# A nanobody interface with a Bacteroidales HEPN domain-containing protein

The target was a HEPN domain-containing protein from Bacteroidales.

Target sequence: MANKRELKRSINYICSDLFAETVAASLYDKKASKENLEALLASILIIHDDFIRRVSYPEPGLAPKAYYKAIIEDFNKQVSEIIDHIQNL

Starting nanobody, numbered sequentially rather than by an antibody scheme: EVQLLESGGGEVQPGGSLRLSCAASGFFVGLHKMHWYRQAPGKQREWVSTIKVDGITEYAESVKGRFTISRDNAKNTLYLQMSSLRAEDTAVYYCARSRLVGRDILVWGQGTLVTVKP

All structures and effects on binding described here were computed, reflecting a prediction model's judgment of the interface rather than any measurement.

## The CDR1 and CDR3 loops

In the first round, Arg97Lys in the binder's CDR3 was predicted to impair binding. Arg97 had only grazed target Tyr13, yet the lysine variant could not be placed reliably on the target. Since the charge was conserved, arginine's broad guanidinium group may have helped to support the loop, but the contacts did not establish a cause. The starting design remained the template, the best design so far and the parent of the next variant.

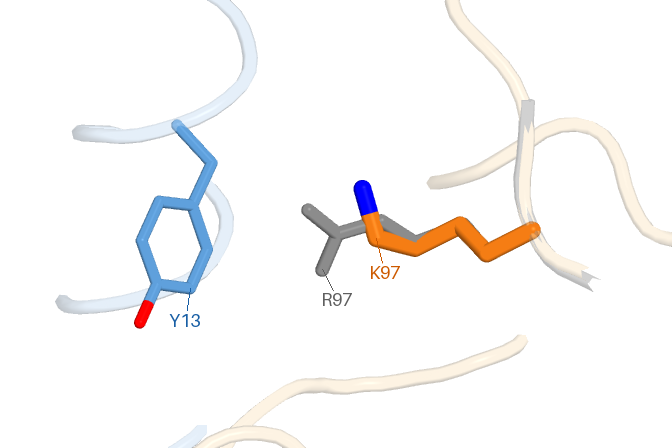
Arg97Lys beside target Tyr13, overlaid on the template's pose, with the old side chain in gray, the new one in orange and target residues in blue. The close-ups each come from a single predicted structure, whose polar contacts are dashed; the text follows the consensus of the predictions, so the two can differ.

The second round paired Phe27Gly in CDR1 with Leu100Ile in CDR3, and predicted affinity was lower. Phe27 had rested against target Tyr13, and Leu100 against target Ile14 and Ile83. The variant had no dependable binding mode and was set aside. Glycine removes an aromatic surface and loosens the backbone, while isoleucine moves a branch closer to the main chain, so either could have disturbed the fit.

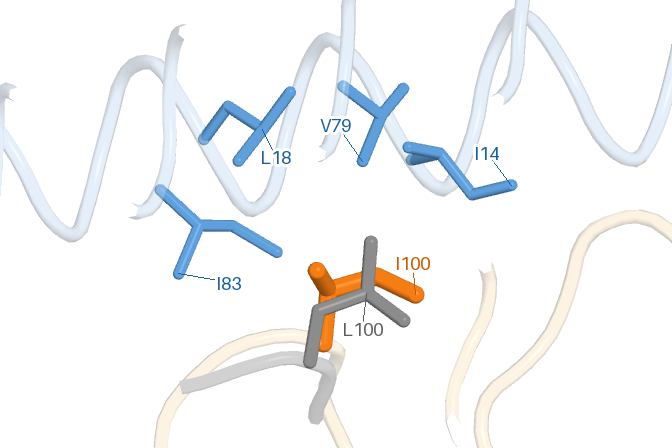
Leu100Ile with target Ile14, Leu18, Val79 and Ile83.

Phe27Lys together with Leu106Asn was predicted to destabilize the complex. In the template, Phe27 lay against target Tyr13, whereas Leu106 in CDR3 scarcely reached target Asp17. With both hydrophobic side chains made polar, the binder's position became uncertain. Losing the ring contact was one plausible cause, though the two effects could not be separated. Neither substitution was kept.

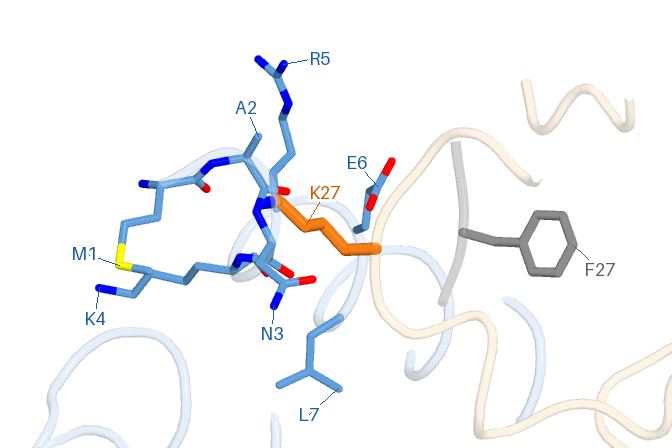
Phe27Lys overlaid on the template's pose, with target residues Met1 through Leu7.

Leu100Phe, made alone, lowered predicted affinity and was also dropped. The leucine had fitted against Ile14 and Ile83, aliphatic residues on the target's helices, and no trustworthy arrangement emerged with phenylalanine. Both residues are hydrophobic, so shape was the likelier difficulty: a rigid, flat ring has few ways to settle among branched side chains.

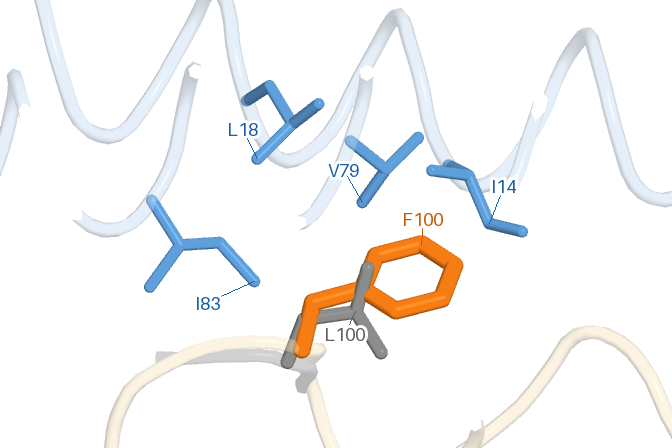
Leu100Phe superimposed on the template's pose, near target Ile14, Leu18, Val79 and Ile83.

The combination of Gly30Arg in CDR1 and Val101Pro in CDR3 was predicted to impair binding, leaving the template unchanged. The backbone of Gly30 had hydrogen-bonded to target Asn76, and Val101 had leaned on target Glu21 and Ile83. The variant's contacts could not be assigned with confidence. Arginine might have crowded a close backbone approach, or proline might have bent CDR3 away from the target.

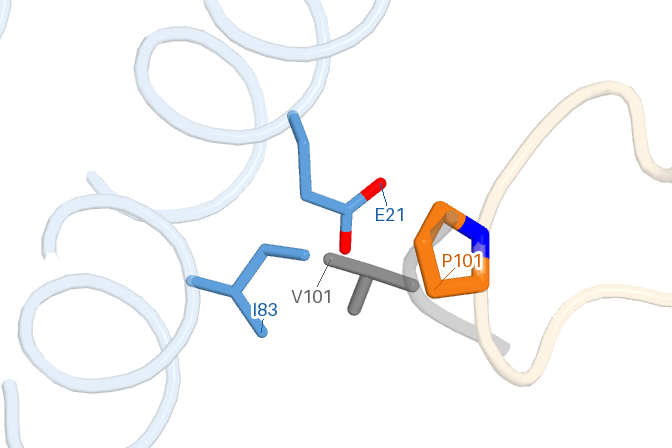
Val101Pro overlaid on the template's pose, with target Glu21 and Ile83.

## Around target Asn76, Glu21 and Tyr13

Val53Thr in CDR2 and Gly102Lys in CDR3 were together predicted to stabilize the complex greatly, and this variant became the template. Thr53 lay against target Asn76 as valine had, offering a hydroxyl in place of a methyl group beside a polar amide. Gly102 had made no persistent contact, whereas Lys102 ran alongside target Glu21 and formed a salt bridge with it. A better polar match, the new charge pair or a less flexible CDR3 could each have contributed, and this round did not distinguish among them.

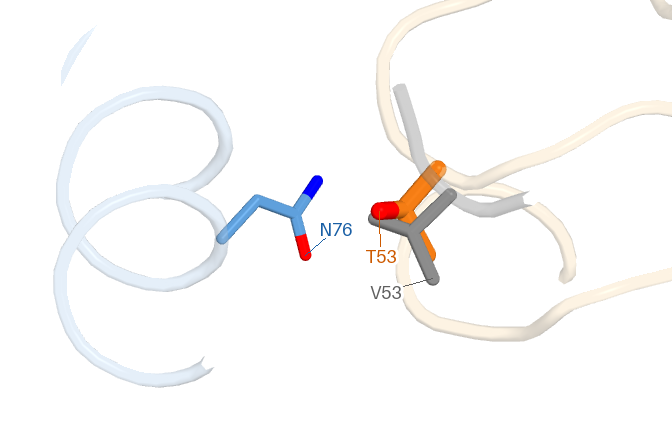
Val53Thr beside target Asn76.

With Phe27Leu and Arg97Ser, predicted affinity was much lower, and the pair was discarded. Both original residues had adjoined target Tyr13, the phenylalanine closely and the arginine marginally. Their replacements left the binder without a well-defined orientation. Shrinking both side chains may have removed support from the loops near that tyrosine, although the share of each was unknown.

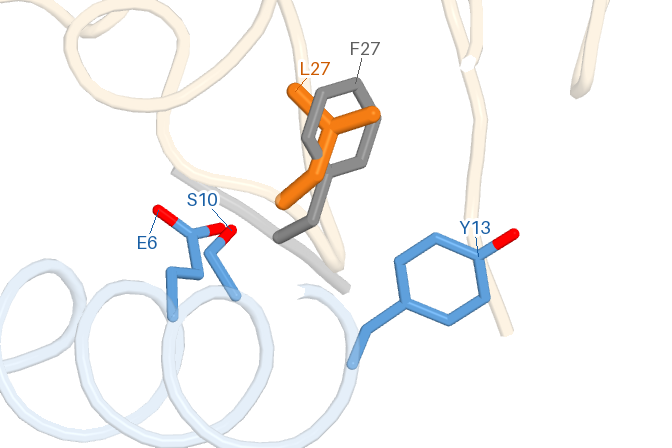
Phe27Leu with target Glu6, Ser10 and Tyr13.

Lys102Asn was predicted to improve binding and joined Thr53 in the template. The salt bridge to target Glu21 disappeared, and Asn102 found no lasting partner on the target. Elsewhere, binder Ala74 gained a main-chain hydrogen bond to the backbone of target Met1. The local contacts did not explain the improvement, which may have involved a small shift in loop shape or binder orientation. The result did show that the lysine's salt bridge was dispensable in the prediction.

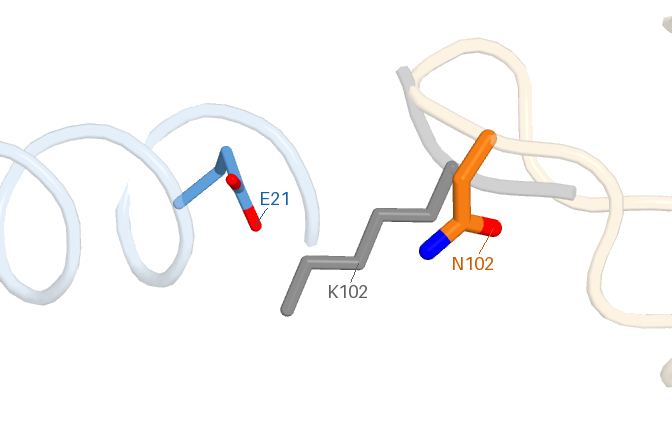
Lys102Asn near target Glu21.

The next round introduced Leu106Glu, which gave higher predicted affinity and was carried forward. Leu106 had no consistent target contact in this template, but Glu106 lay against target Tyr13 and hydrogen-bonded to it, while binder Val2 and Phe27 lost their packing against that ring. A carboxylate is a good acceptor for a tyrosine hydroxyl. That pairing apparently outweighed both the lost packing and the nearby negative charge of target Asp17.

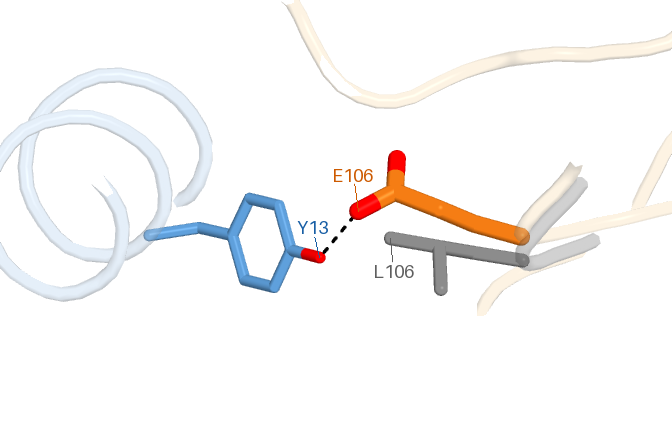
Leu106Glu beside target Tyr13.

At the same position, Glu106Trp was predicted to destabilize the complex severely, so glutamate stayed. Trp106 lost the hydrogen bond and packing with target Tyr13 and merely brushed target Asp17. Binder Val2 and Phe27 returned to the tyrosine, and binder Leu31 gained contact with target Ile14, without making up the difference. This site seemed to reward a well-placed polar partner more than hydrophobic bulk.

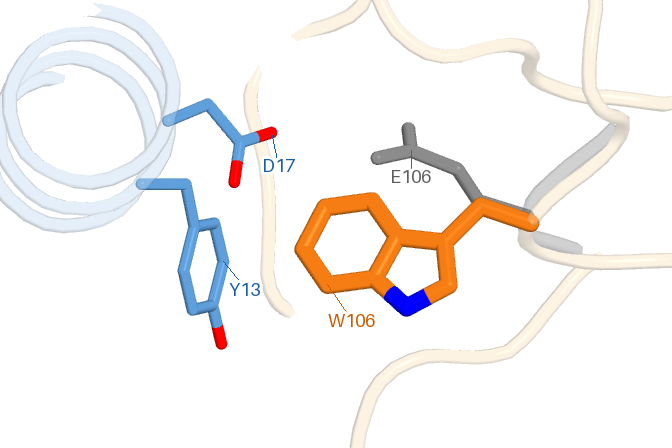
Glu106Trp with target Tyr13 and Asp17.

## The acidic patch at target Asp17 and Glu21

Val101Ile left predicted affinity essentially unchanged, and the template kept valine. Val101 had rested on target Glu21, and isoleucine preserved that contact while extending to target Leu18. The extra carbon was evidently accommodated, but probably buried too little additional surface to matter.

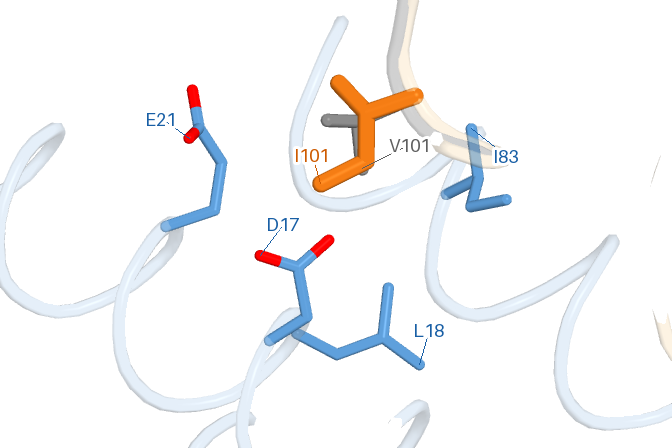
Val101Ile among target Asp17, Leu18, Glu21 and Ile83.

Leu31Lys in CDR1, combined with Arg99Ser in CDR3, was predicted to impair binding greatly and was not retained. Leu31 had nestled among target Leu7, Ser10, Ile72 and Phe75, while Arg99 had formed salt bridges with target Asp17 and Glu21. No reliable docking was obtained for the variant. One substitution brought a charge to a largely nonpolar site and the other withdrew a charge from an acidic one, so both were plausible causes.

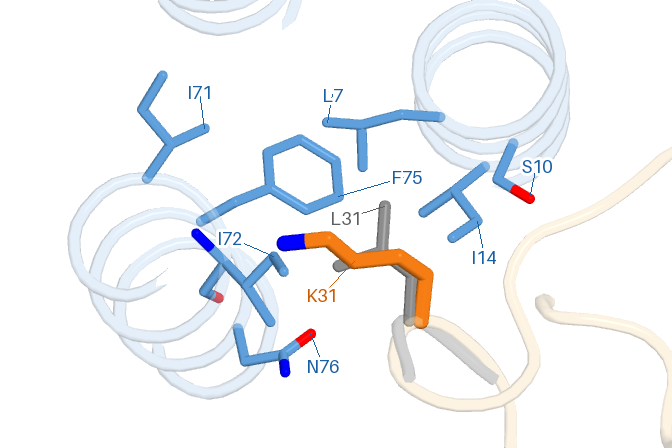
Leu31Lys overlaid on the template's pose, with target residues including Leu7, Ser10, Ile14, Ile72 and Phe75.

For Arg99Thr alone, predicted affinity was far lower, and arginine remained in the template. The salt bridges to target Asp17 and Glu21 were lost, and threonine made no sustained contact in their place. These acids lie about one helical turn apart, where a long side chain ending in a guanidinium group can engage both. Threonine presumably lacked the reach as well as the charge.

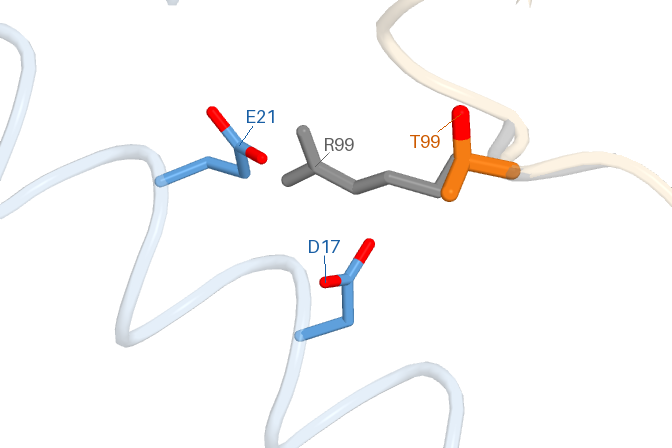
Arg99Thr with target Asp17 and Glu21.

## The target's N-terminal helix and its neighbors

Phe28His in CDR1 was predicted to have little effect on binding and was not adopted. Like phenylalanine, histidine contacted target Leu7 and Ile72 and kept a backbone hydrogen bond to target Ser10. It also touched target Ala2 and Glu6. A smaller, more polar ring thus seemed able to do the same job, although the longer list of neighbors brought no advantage.

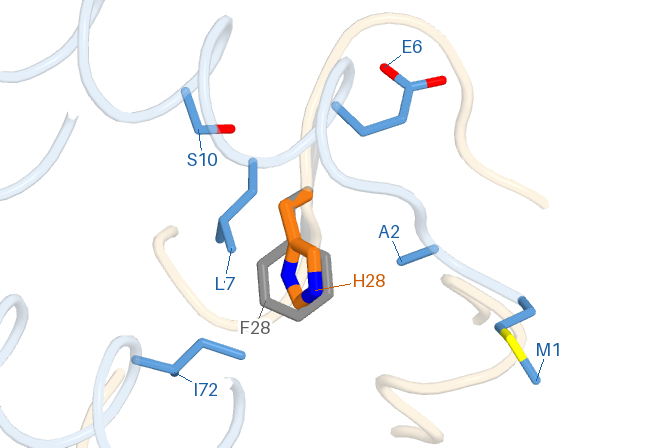
Phe28His with target Met1, Ala2, Glu6, Leu7, Ser10 and Ile72.

Pairing Phe27Gln with Glu106Trp was predicted to destabilize the complex strongly, and the template stood. By this stage Phe27 only skimmed target Glu6 and Ser10, whereas Glu106 held its hydrogen bond to target Tyr13. The variant's placement was too uncertain to reveal new contacts. Glu106Trp had already caused a large predicted loss by itself and could have accounted for this one, leaving the glutamine's effect unresolved.

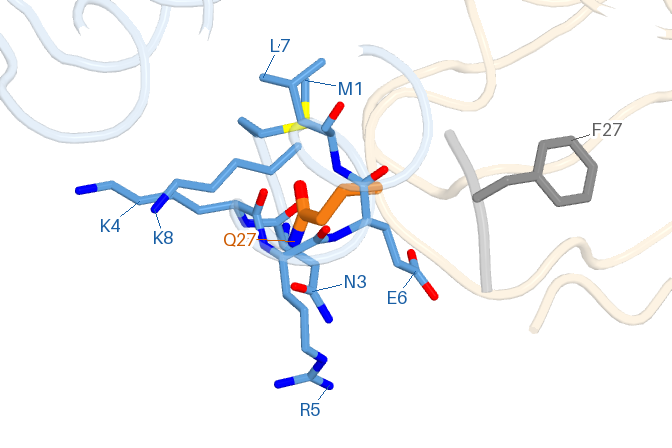
Phe27Gln superimposed on the template's pose, with target Met1 and Asn3 through Lys8.

After Gly26Gln in CDR1, predicted affinity was about the same, and glycine was retained. The backbone hydrogen bond to target Glu6 persisted, and the glutamine lay along target Arg9 and hydrogen-bonded to it. Such bonds between flexible polar side chains often yield little, because they replace bonds to water and restrict motion. A similar balance may have applied here.

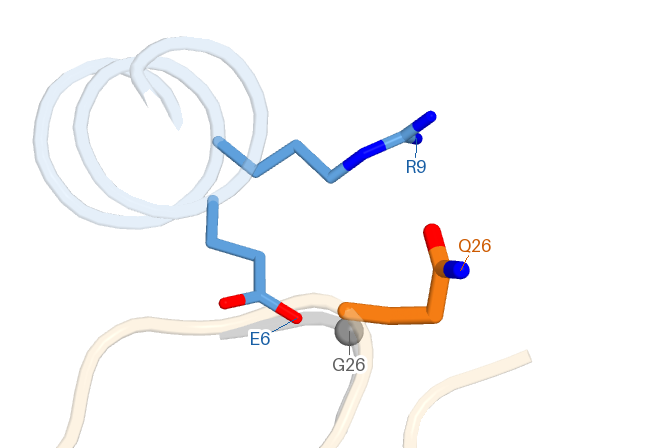
Gly26Gln beside target Glu6 and Arg9.

Leu100Arg in CDR3 was predicted neither to stabilize nor to destabilize the complex appreciably, so leucine stayed. Arginine preserved the leucine's contact with target Ile14, reached target Val79, and hydrogen-bonded to both the backbone and side chain of target Asn76. Its flexible hydrocarbon stem probably stood in for leucine while its charged tip found polar partners. The rigid phenylalanine tried on an earlier template would have had less freedom to adapt.

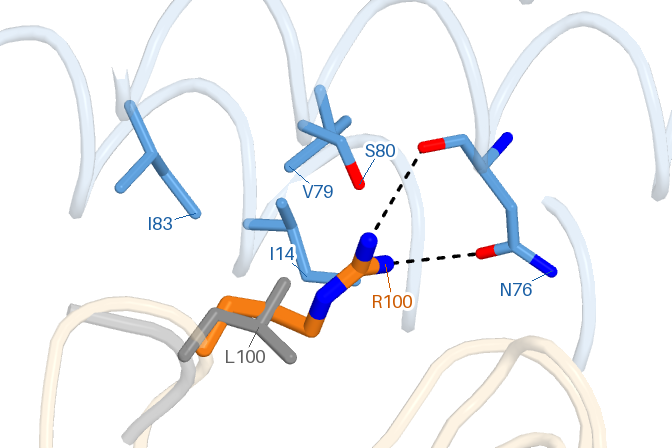
Leu100Arg with target Ile14, Asn76, Val79, Ser80 and Ile83.

The adjacent substitutions Phe27Asn and Phe28Tyr were predicted to impair binding and were left out. Asn27 exchanged glancing contacts with target Glu6 and Ser10 for a backbone hydrogen bond to that glutamate. Tyr28 kept the packing with target Leu7 and Ile72 and the backbone bond to target Ser10, and added contacts with target Ala2 and Glu6. These contacts did not account for the decline. Phe27 may have helped to shape CDR1, since every variant lacking it fared worse, but it was never replaced alone.

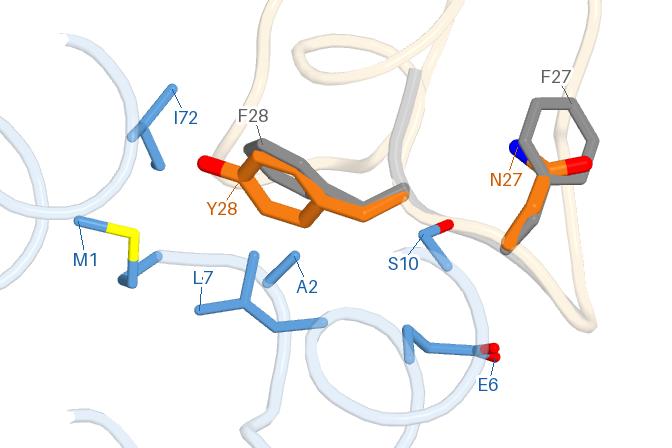
Phe28Tyr and Phe27Asn with target Met1, Ala2, Glu6, Leu7, Ser10 and Ile72.

His32Tyr in CDR1 sharply lowered predicted affinity and was not kept. His32 had hydrogen-bonded to target Ser10 while fitting against that serine and target Ile14. Tyrosine still touched both and reached target Tyr13, and binder Leu31 gained contact with target Ile14, but the hydrogen bond was gone. The compact imidazole probably placed a nitrogen at a distance and angle that the longer phenol could not reproduce with its hydroxyl.

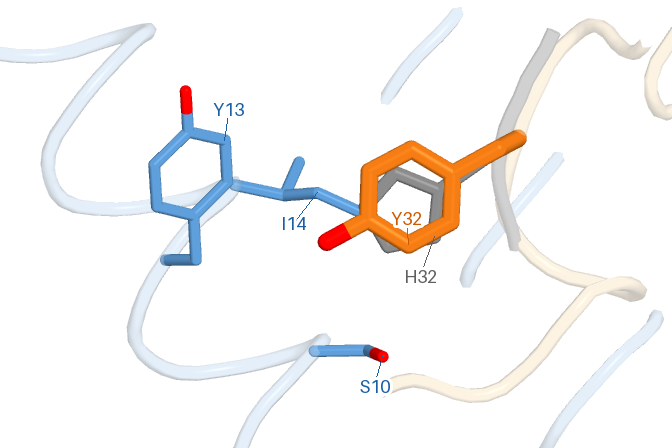
His32Tyr with target Ser10, Tyr13 and Ile14.

## The interface as a whole

The best design carried Val53Thr, Gly102Asn (by way of lysine) and Leu106Glu. Its predicted affinity was much higher than that of the starting nanobody, and its interface was modelled with confidence.

Final sequence: EVQLLESGGGEVQPGGSLRLSCAASGFFVGLHKMHWYRQAPGKQREWVSTIKTDGITEYAESVKGRFTISRDNAKNTLYLQMSSLRAEDTAVYYCARSRLVNRDIEVWGQGTLVTVKP

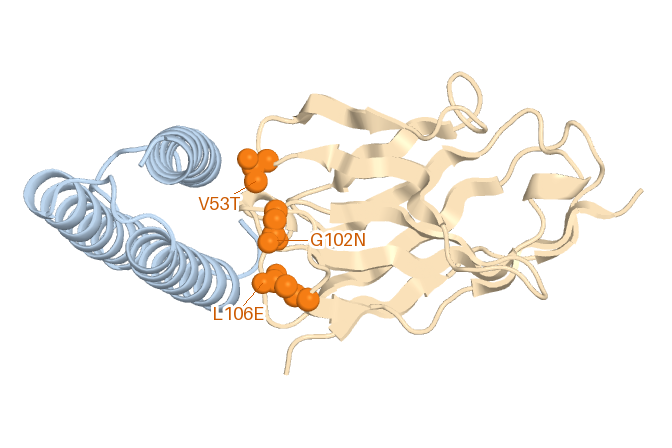
The whole final complex, with the target in pale blue, the binder in pale orange and the side chains that differ from the start as orange spheres.

The predictions favored a binder that met the target's helices with precisely placed polar groups. Single substitutions supported histidine at binder position 32 for target Ser10, arginine at 99 for target Asp17 and Glu21, and glutamate at 106 for target Tyr13. Packing came from a ring at binder position 28 against target Leu7 and Ile72, leucine at 31 in the nonpolar site around target Phe75, leucine or arginine at 100 over target Ile14, and valine or isoleucine at 101 against target Glu21.

Around these, the backbones of binder Gly26 and Gly30 bonded to target Glu6 and Asn76, respectively, and the binder's own framework Asn76 also bonded to target Glu6. The favored design had threonine at 53, whose separate effect was untested, and asparagine at 102, which was preferred to a salt-bridging lysine.

The predictions argued against tyrosine at binder position 32, lysine at 97, a short neutral residue at 99, phenylalanine at 100 and tryptophan at 106. Paired substitutions also cautioned, less conclusively, against replacing Phe27, enlarging Gly30, placing a charge at 31 or putting proline at 101. Extra contacts alone repeatedly failed to raise predicted affinity, and they did not compensate when the side-chain hydrogen bond to target Ser10 or Tyr13 was lost.